Engineer: The target is a bacterial heavy metal-binding domain-containing protein, possibly just one domain of it: MVFFGGKKRPGDEVDEQRYEAARNAYFNGRVKIVTTERVEGREIKWVFGLVASRSFSADTAFYGLVNSALEAGADAIVGYRESVAFHPEGERHFTCYGTAVFLEPQKKTGRTV

The starting binder is a nanobody: QVQLVESGGGLVRPGGSLRLSCAASGSSISTYVLGWYRQAPGKQRELVARISVSGNTNYADSVKGRFTISRDNAKNAVYLQMNSLKPEDTAVYYCNALGANGLGEEYWGQGTQVTVSS

Structure prediction before any mutation:
């Protein structure tokens, strides 16, 4: 639900499992988010295209964007941007967006196996 | 845990067609990003085609217009239709599944040989 002046609105509901998966992916580095066109030290192998997420909650928009990257199979979002629009009642609409990319695969190490 | 088994490889003449299948078991593939990779002898494995959870597809430039990836979540399978095959398509083809749940779970099949030769 999305808030209008403290009231919930349909369409801004949070799936807790999807939210937590996105948070984990971001903090463990599975999905990197950068404002630059490149992830330093990693070659872009494939560009999947634009992804975006919109919410009245900044965190929900951000982690919704991470979910979109995960569902595309992306390792990173480059060119990350955020847009804020104001509702007449003072609430903010956040749009997080960027380009979902696939980086050069990191090979699994065989040293212990 | 997901197990992947490829089939449909073989020997085909240049210009011919093959359809690769990848059967998944252990878990539903509906929440996985699926892909086909290939590896020719002495070369690095390369991504050939990928299909997202929502069904969006991407292809390597070398196969674009000739290969088509598809998924059938109800049959728990992913396919690669390969048309207009060329000798340079000769490789072992691998099915790949990448979890979209944030844990980065990744599974590989054992591969199926495709040989394009006169």
């Amino acid at each position: 639900m999305v808030f209008f002046g403290g009231k919930k609105r349909p369409g801004d509901e949070v799936d807790e499992q999807r939210y937590e998966a996105a948070r984990n992916a971001y903090f463990n580095g599975r999905v990197k988010i950068v404002t630059t066109e490149r992830v330093e030290g990693r070659e872009i192998k494939w560009v999947f295209g634009l992804v975006a997420s919109r919410s009245f909650s900044a965190d929900t928009a951000f982690y919704g964007l991470v979910n979109s990257a995960l569902e595309a199979g992306a390792d990173a979002i480059v060119g990350y941007r955020e847009s804020v629009a104001f509702h007449p009642e003072g609430e903010r609409h956040f749009t997080c967006y960027g380009t979902a990319v696939f980086l050069e695969p990191q090979k699994k190490t065989g040293r212990t196996v | 845990q997901v197990q992947l088994v490829e089939s449909g490889g073989g020997l085909v003449r240049p210009g011919g067609s093959l359809r690769l299948s990848c059967a998944a078991s252990g878990s539903s593939i509906s929440t996985y990003v699926l892909g086909w990779y290939r590896q020719a002898p002495g070369k690095q494995r390369e991504l050939v085609a990928r299909i997202s959870v929502s069904g969006n597809t991407n292809y390597a430039d070398s196969v674009k217009g000739r290969f088509t990836i598809s998924r059938d979540n109800a049959k728990n399978a992913v396919y690669l239709q390969m048309n207009s095959l060329k000798p340079e398509d000769t490789a072992v083809y691998y099915c790949n599944a990448l979890g979209a749940n944030g844990l980065g779970e990744e599974y590989w099949g054992q591969g199926t040989q495709v040989t394009v030769s006169s």

Where does it sit?

Analyst: Its CDR2 and framework L47 cover the target's strand residues W46, F48 and F102. Binder V33, V53 and A100 gather around a helix end, target L70 to G73. Numbering is sequential along each chain, with no antibody scheme. All structures and changes in binding here are predictions, not measurements.

Engineer: With that as the baseline, what does R50Y+G104F do?

Analyst: In CDR2, R50 lies against target F48 and F102 and hydrogen-bonds to the G73 backbone. G104 in CDR3 grazes target R30. The pair is strongly disfavored by the calculation. No reliable pose emerges, and either added ring could be responsible.

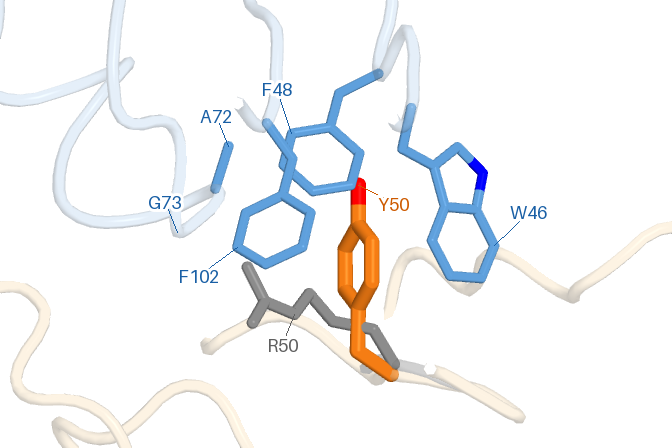
R50Y on the baseline pose near target W46, F48, G73 and F102, with the old side chain gray, the new one orange and target residues blue. In every panel, a dashed line is a polar contact in that particular model; only those that persist from model to model count as bonds in the text.

Engineer: What about S52T?

Analyst: S52 in CDR2 only brushes target E71 and A72. The calculation strongly disfavors the edit and finds no convincing pose. Threonine keeps the hydroxyl but adds a methyl, so I infer there is little spare room here.

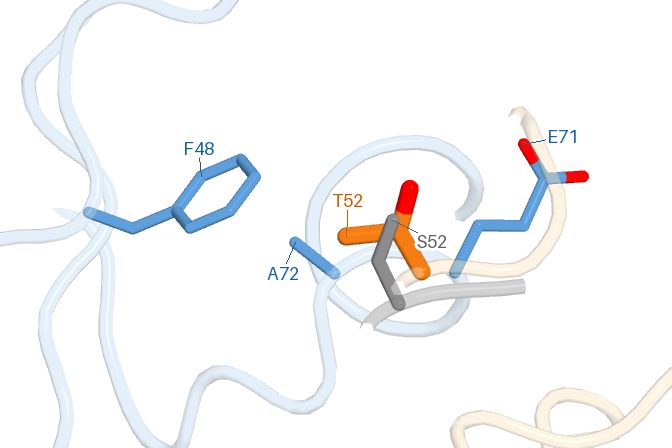
S52T beside target F48, E71 and A72.

Engineer: And R50Y alone?

Analyst: It removes the arginine that spans target F48, F102 and the G73 backbone. This is strongly disfavored too, with no dependable pose even without G104F. Arginine can lie along aromatic rings while its tip donates a hydrogen bond, and the stiffer tyrosine probably cannot do both here.

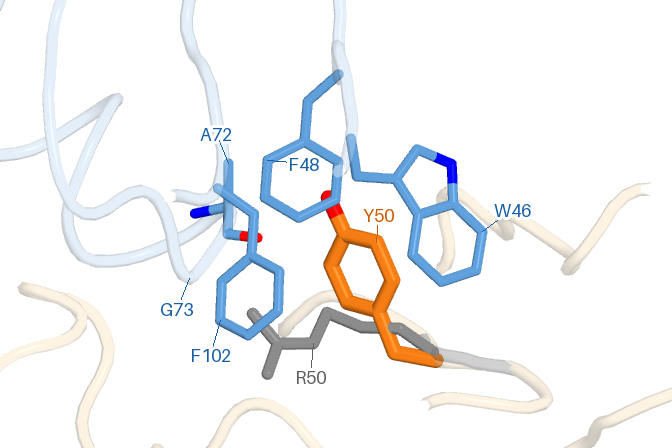
R50Y laid onto the baseline pose among target W46, F48, A72, G73 and F102.

Engineer: How does V53H+L103D fare?

Analyst: V53 in CDR2 rests on target E71, and their backbones share a hydrogen bond. L103 in CDR3 skims target R30. The design is heavily disfavored and has no trustworthy pose. Histidine may fit the helix end poorly, but the new charge on CDR3 could also matter.

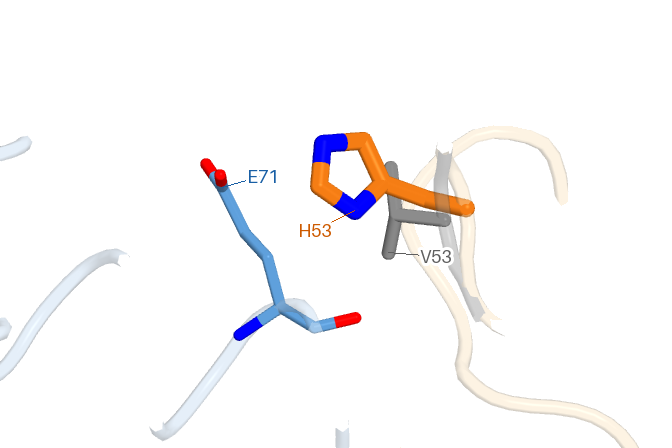
V53H laid onto the baseline pose at target E71.

Engineer: What happens with A100T?

Analyst: A100 in CDR3 sits against target L70 and E71. The edit is favored by the calculation and becomes the baseline. T100 keeps both contacts, while binder G102 gains a backbone hydrogen bond to target N28 and binder L103 settles on target N24. A slightly larger, branched side chain may steady the loop against the target.

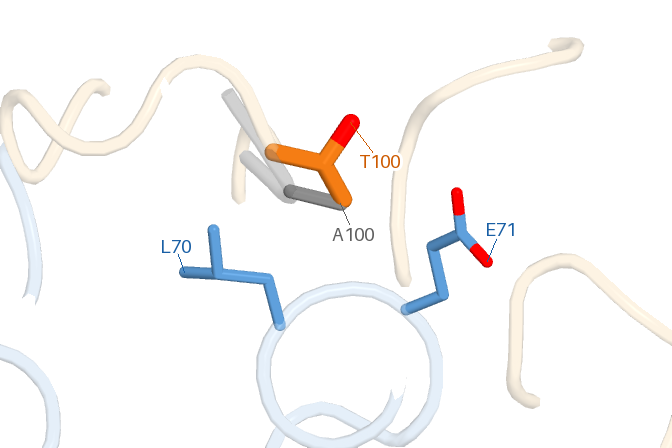
A100T next to target L70 and E71.

Engineer: On that baseline, what about V53F+Y59N+L103Y?

Analyst: V53 holds target E71, Y59 in CDR2 grazes target W46, and L103 leans on target N24. The calculation strongly disfavors the combination, leaving no credible pose. A ring at 53 might crowd the backbone pairing, though three simultaneous edits leave the cause open.

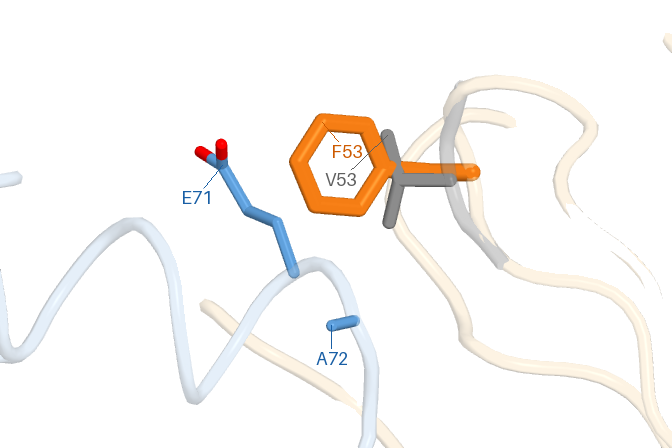
V53F laid onto the baseline pose near target E71 and A72.

Engineer: And Y59D+N101T?

Analyst: Both old residues are marginal, with Y59 brushing target W46 and N101 in CDR3 brushing target A21 and N24. The calculation favors the pair, and both edits join the baseline. D59 remains peripheral, while T101 packs against target Q17. Binder R50 gains a hydrogen bond to the target A72 backbone, L98 meets target R30, and the T100 backbone bonds to target N67. In exchange, R50 leaves target F102, G102 loses target N28, and L103 loosens from target N24. CDR3 seems to reseat along the helices, but neither edit can take sole credit.

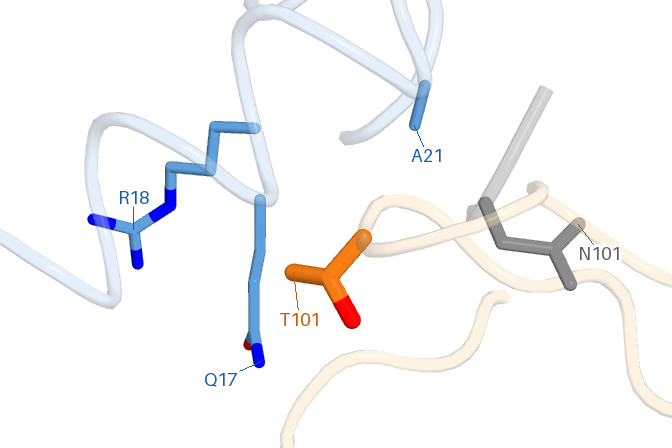
N101T beside target Q17, R18 and A21.

Engineer: What does T100I+L103V do from there?

Analyst: T100 contacts target L70 and E71 and bonds through its backbone to N67. L103 lightly touches target E20 and N24. This design is strongly disfavored, and the pose shifts. I100 keeps the packing without the N67 bond, and V103 grazes target R30. Binder T101 and G102 trade target Q17 for backbone bonds to target R30 and N28, and L98 loses R30. Extra bulk at 100 may displace the loop, although L103V could contribute.

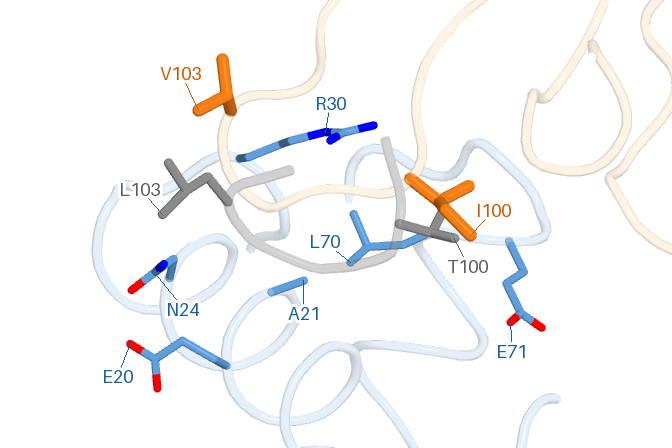
T100I+L103V with target E20, N24, R30, L70 and E71.

Engineer: What about S52T+T100A?

Analyst: In this baseline S52 packs against target A72, and T100 has its contacts with target N67, L70 and E71. The calculation strongly disfavors the pair and cannot place the binder with confidence. That fits the earlier results, since S52T alone is costly and T100A undoes a favored edit.

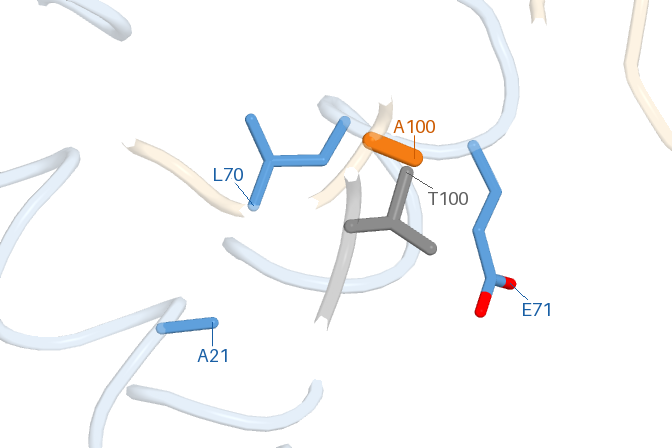
T100A near target A21, L70 and E71.

Engineer: And G99S?

Analyst: G99 in CDR3 has no consistent contact with the target. The edit is disfavored by the calculation. S99 gains a backbone hydrogen bond to target R30, but its neighbor T100 loses the one to target N67. Replacing glycine may restrict the loop's shape, and a new hydrogen bond need not be a net gain.

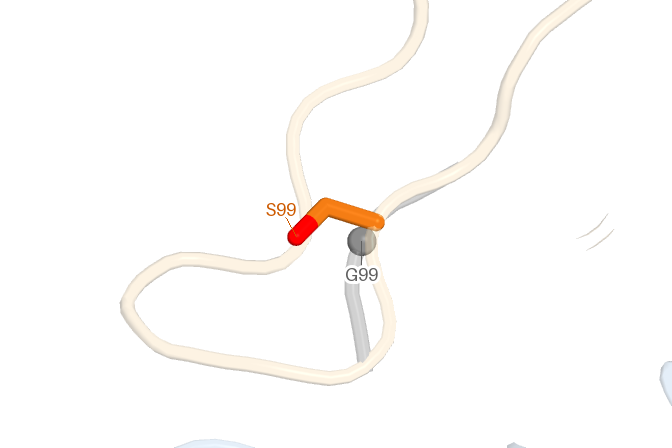
G99S, with no target residue close enough to be drawn.

Engineer: How about T57A+G99S+L103K?

Analyst: Neither T57 in CDR2 nor G99 steadily touches the target, and L103 skims target E20 and N24. The calculation is essentially indifferent, so the baseline stays. A57 and S99 make no steady contact, and K103 grazes target N24. Binder R50 gains target F102 but loses F48 and the A72 bond. The D59 backbone bonds to target W46, while T100 loses target N67. These exchanges may roughly cancel.

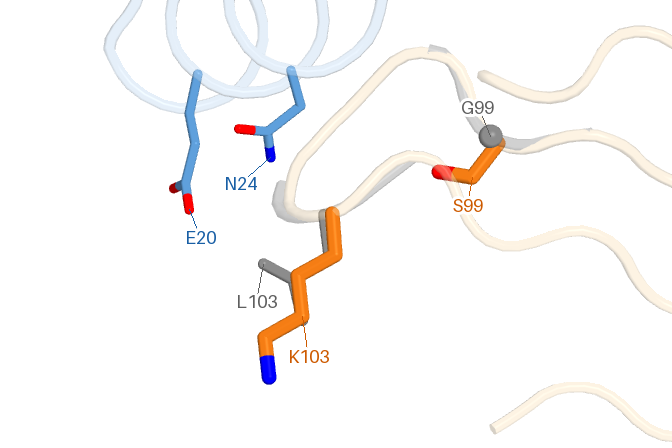
L103K and G99S near target E20 and N24.

Engineer: What does L103K do by itself?

Analyst: It replaces the leucine that brushes target E20 and N24, and the calculation disfavors it. K103 only grazes N24, with no salt bridge to E20. Binder V33 gains target A72 and G102 bonds to target N28, but R50 loses target W46, L98 loses target R30 and T100 loses target N67. In this setting, lysine seems to disturb more than it adds.

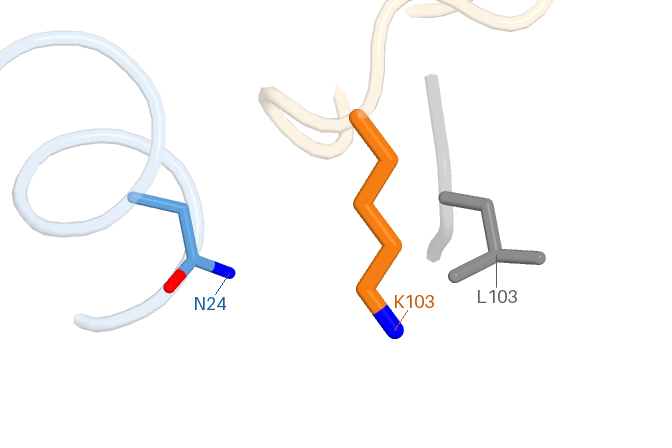
L103K beside target N24, with the old binder laid onto the new pose.

Engineer: And N58D?

Analyst: N58 in CDR2 lies on target W46 and F48. The edit is strongly disfavored, with no reliable pose. Aspartate is nearly the same shape as asparagine, so the likely problem is a negative charge against aromatic rings, or the loss of the amide's hydrogen-bond donor.

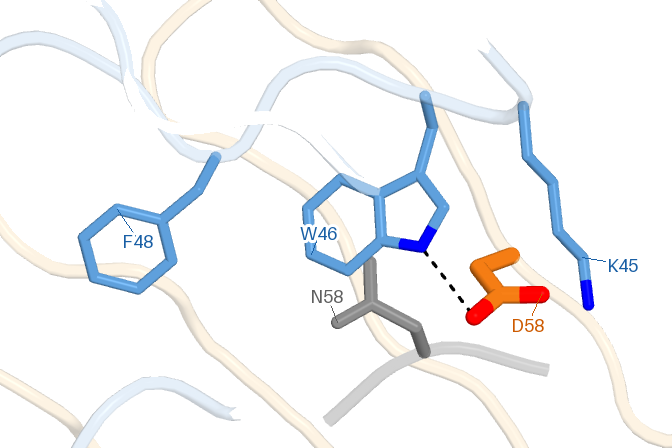
N58D near target K45, W46 and F48.

Engineer: What about T100L?

Analyst: T100 sits on target L70 and E71, with its backbone bonded to N67. The calculation strongly disfavors leucine and yields no convincing pose. With alanine workable, threonine preferred and the isoleucine design disfavored, this position appears to have room only for a small side chain.

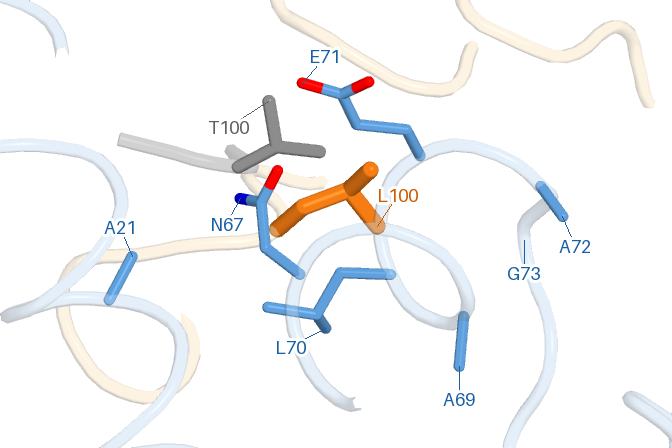
T100L laid onto the baseline pose among target A21, N67, L70 and E71.

Engineer: How does V53N+T101Q+G102S come out?

Analyst: V53 pairs with target E71, T101 rests on target Q17, and G102 makes backbone-to-backbone hydrogen bonds with target Q17 and A21. The trio is heavily disfavored, and no dependable pose remains. Glycine may permit a close approach that serine blocks, but all three edits disturb existing contacts.

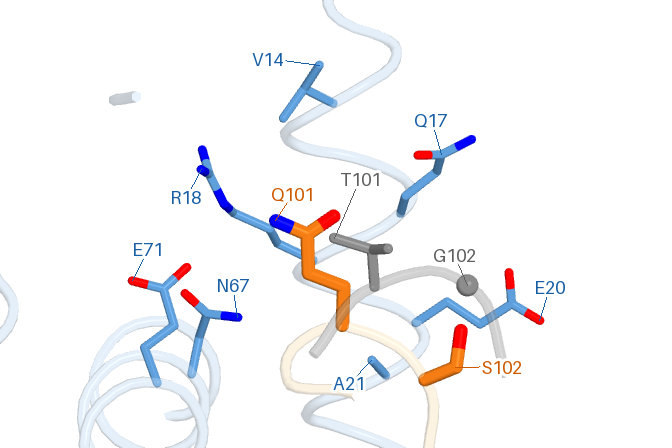
G102S and T101Q laid onto the baseline pose near target Q17, R18, E20 and A21.

Engineer: And G55D+G99S+L103K?

Analyst: G55 in CDR2 and G99 have no steady target contact, and L103 lightly touches target E20 and N24. This combination is favored by the calculation, and all three edits enter the baseline. The K103 backbone hydrogen-bonds to target N24, while D55 and S99 make no steady contact. Binder T100 and G104 lose their backbone bonds to target N67 and R30, respectively.

The contacts do not explain the gain well. G99S and L103K are each disfavored alone and neutral together with T57A. That suggests a role for G55D, but without a design carrying it alone, the credit belongs to the combination.

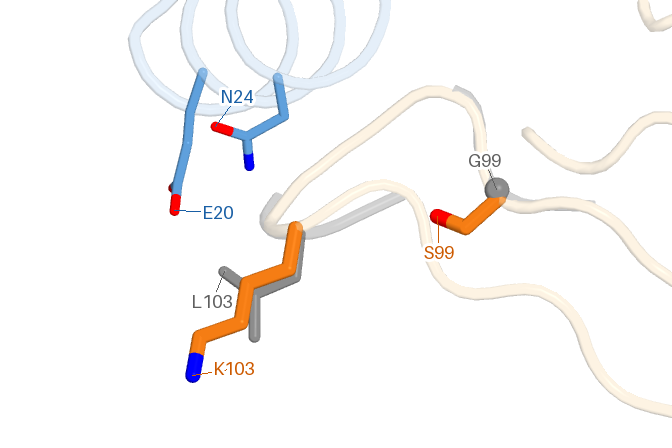
L103K and G99S beside target E20 and N24.

Engineer: From that baseline, what about V53I+D59Y+K103L?

Analyst: V53 has its packing and backbone bond with target E71, D59 grazes target W46, and K103 bonds to target N24. The calculation strongly disfavors the design. I53 still touches E71 but lacks the backbone bond, Y59 and L103 make only glancing contact, and binder T100 loses target L70. Isoleucine's extra carbon may push the backbones apart, though the two reversions could share the blame.

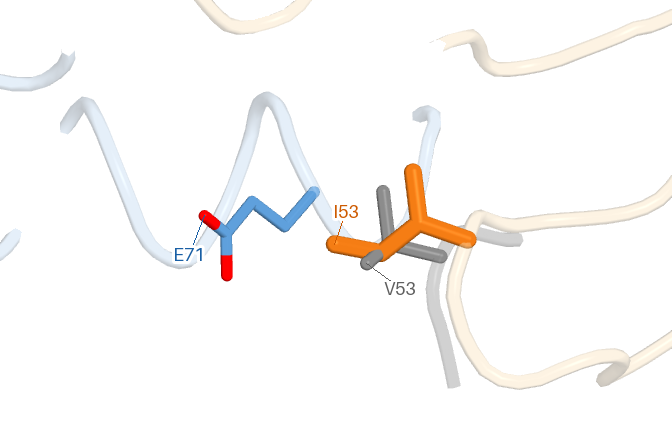
V53I against target E71.

Engineer: And S52T+V53I+T100A?

Analyst: All three sit at the helix end, S52 on target A72, V53 on target E71, and T100 on target L70 and E71. The design is strongly disfavored and has no credible pose. S52T may be enough to explain that, so the share of the other two is unclear.

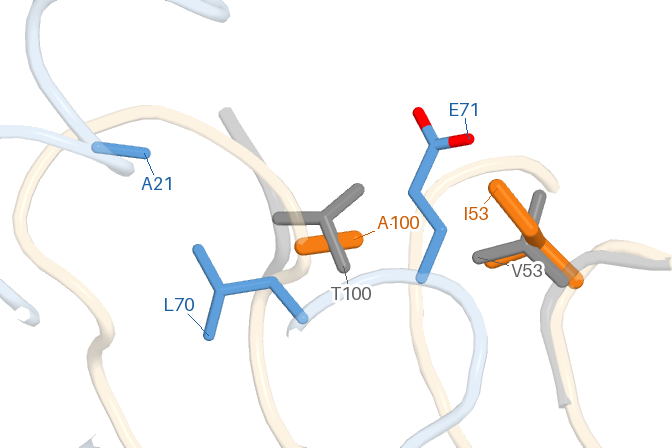
T100A and V53I laid onto the baseline pose near target A21, L70 and E71.

Engineer: Which design is best overall?

Analyst: The one carrying G55D+Y59D+G99S+A100T+N101T+L103K. Its modelled interface is confident, and the calculation strongly favors it over the start: QVQLVESGGGLVRPGGSLRLSCAASGSSISTYVLGWYRQAPGKQRELVARISVSDNTNDADSVKGRFTISRDNAKNAVYLQMNSLKPEDTAVYYCNALSTTGKGEEYWGQGTQVTVSS

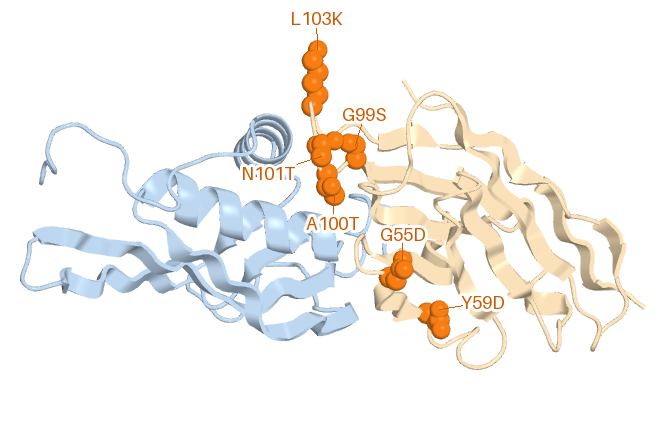
The final complex, with the target pale blue, the binder pale orange and side chains that differ from the start as orange spheres.

Engineer: So what does this target want from a binder?

Analyst: On the aromatic patch, the predictions favor binder L47 against target W46 and F102, a neutral N58 against W46, and R50 lying across W46 and F48 while bonding to the target A72 backbone. Tyrosine at 50 and aspartate at 58 are each strongly disfavored.

At the helix end, they favor compact side chains: binder V33 on target E71 and G73, S52 on A72, V53 paired with the E71 backbone, and T100 on L70 and E71. Avoid threonine at 52 and leucine at 100. Every design replacing V53 is disfavored as well, though always with other edits present.

Along the rest of CDR3, the favored model has T101 on target Q17, G102 bonded to the target Q17 and A21 backbones, and the K103 backbone bonded to target N24. Binder L98 and E106 meet target R30 through packing and a salt bridge. D55, S99 and K103 are favored as a set, so keep them together.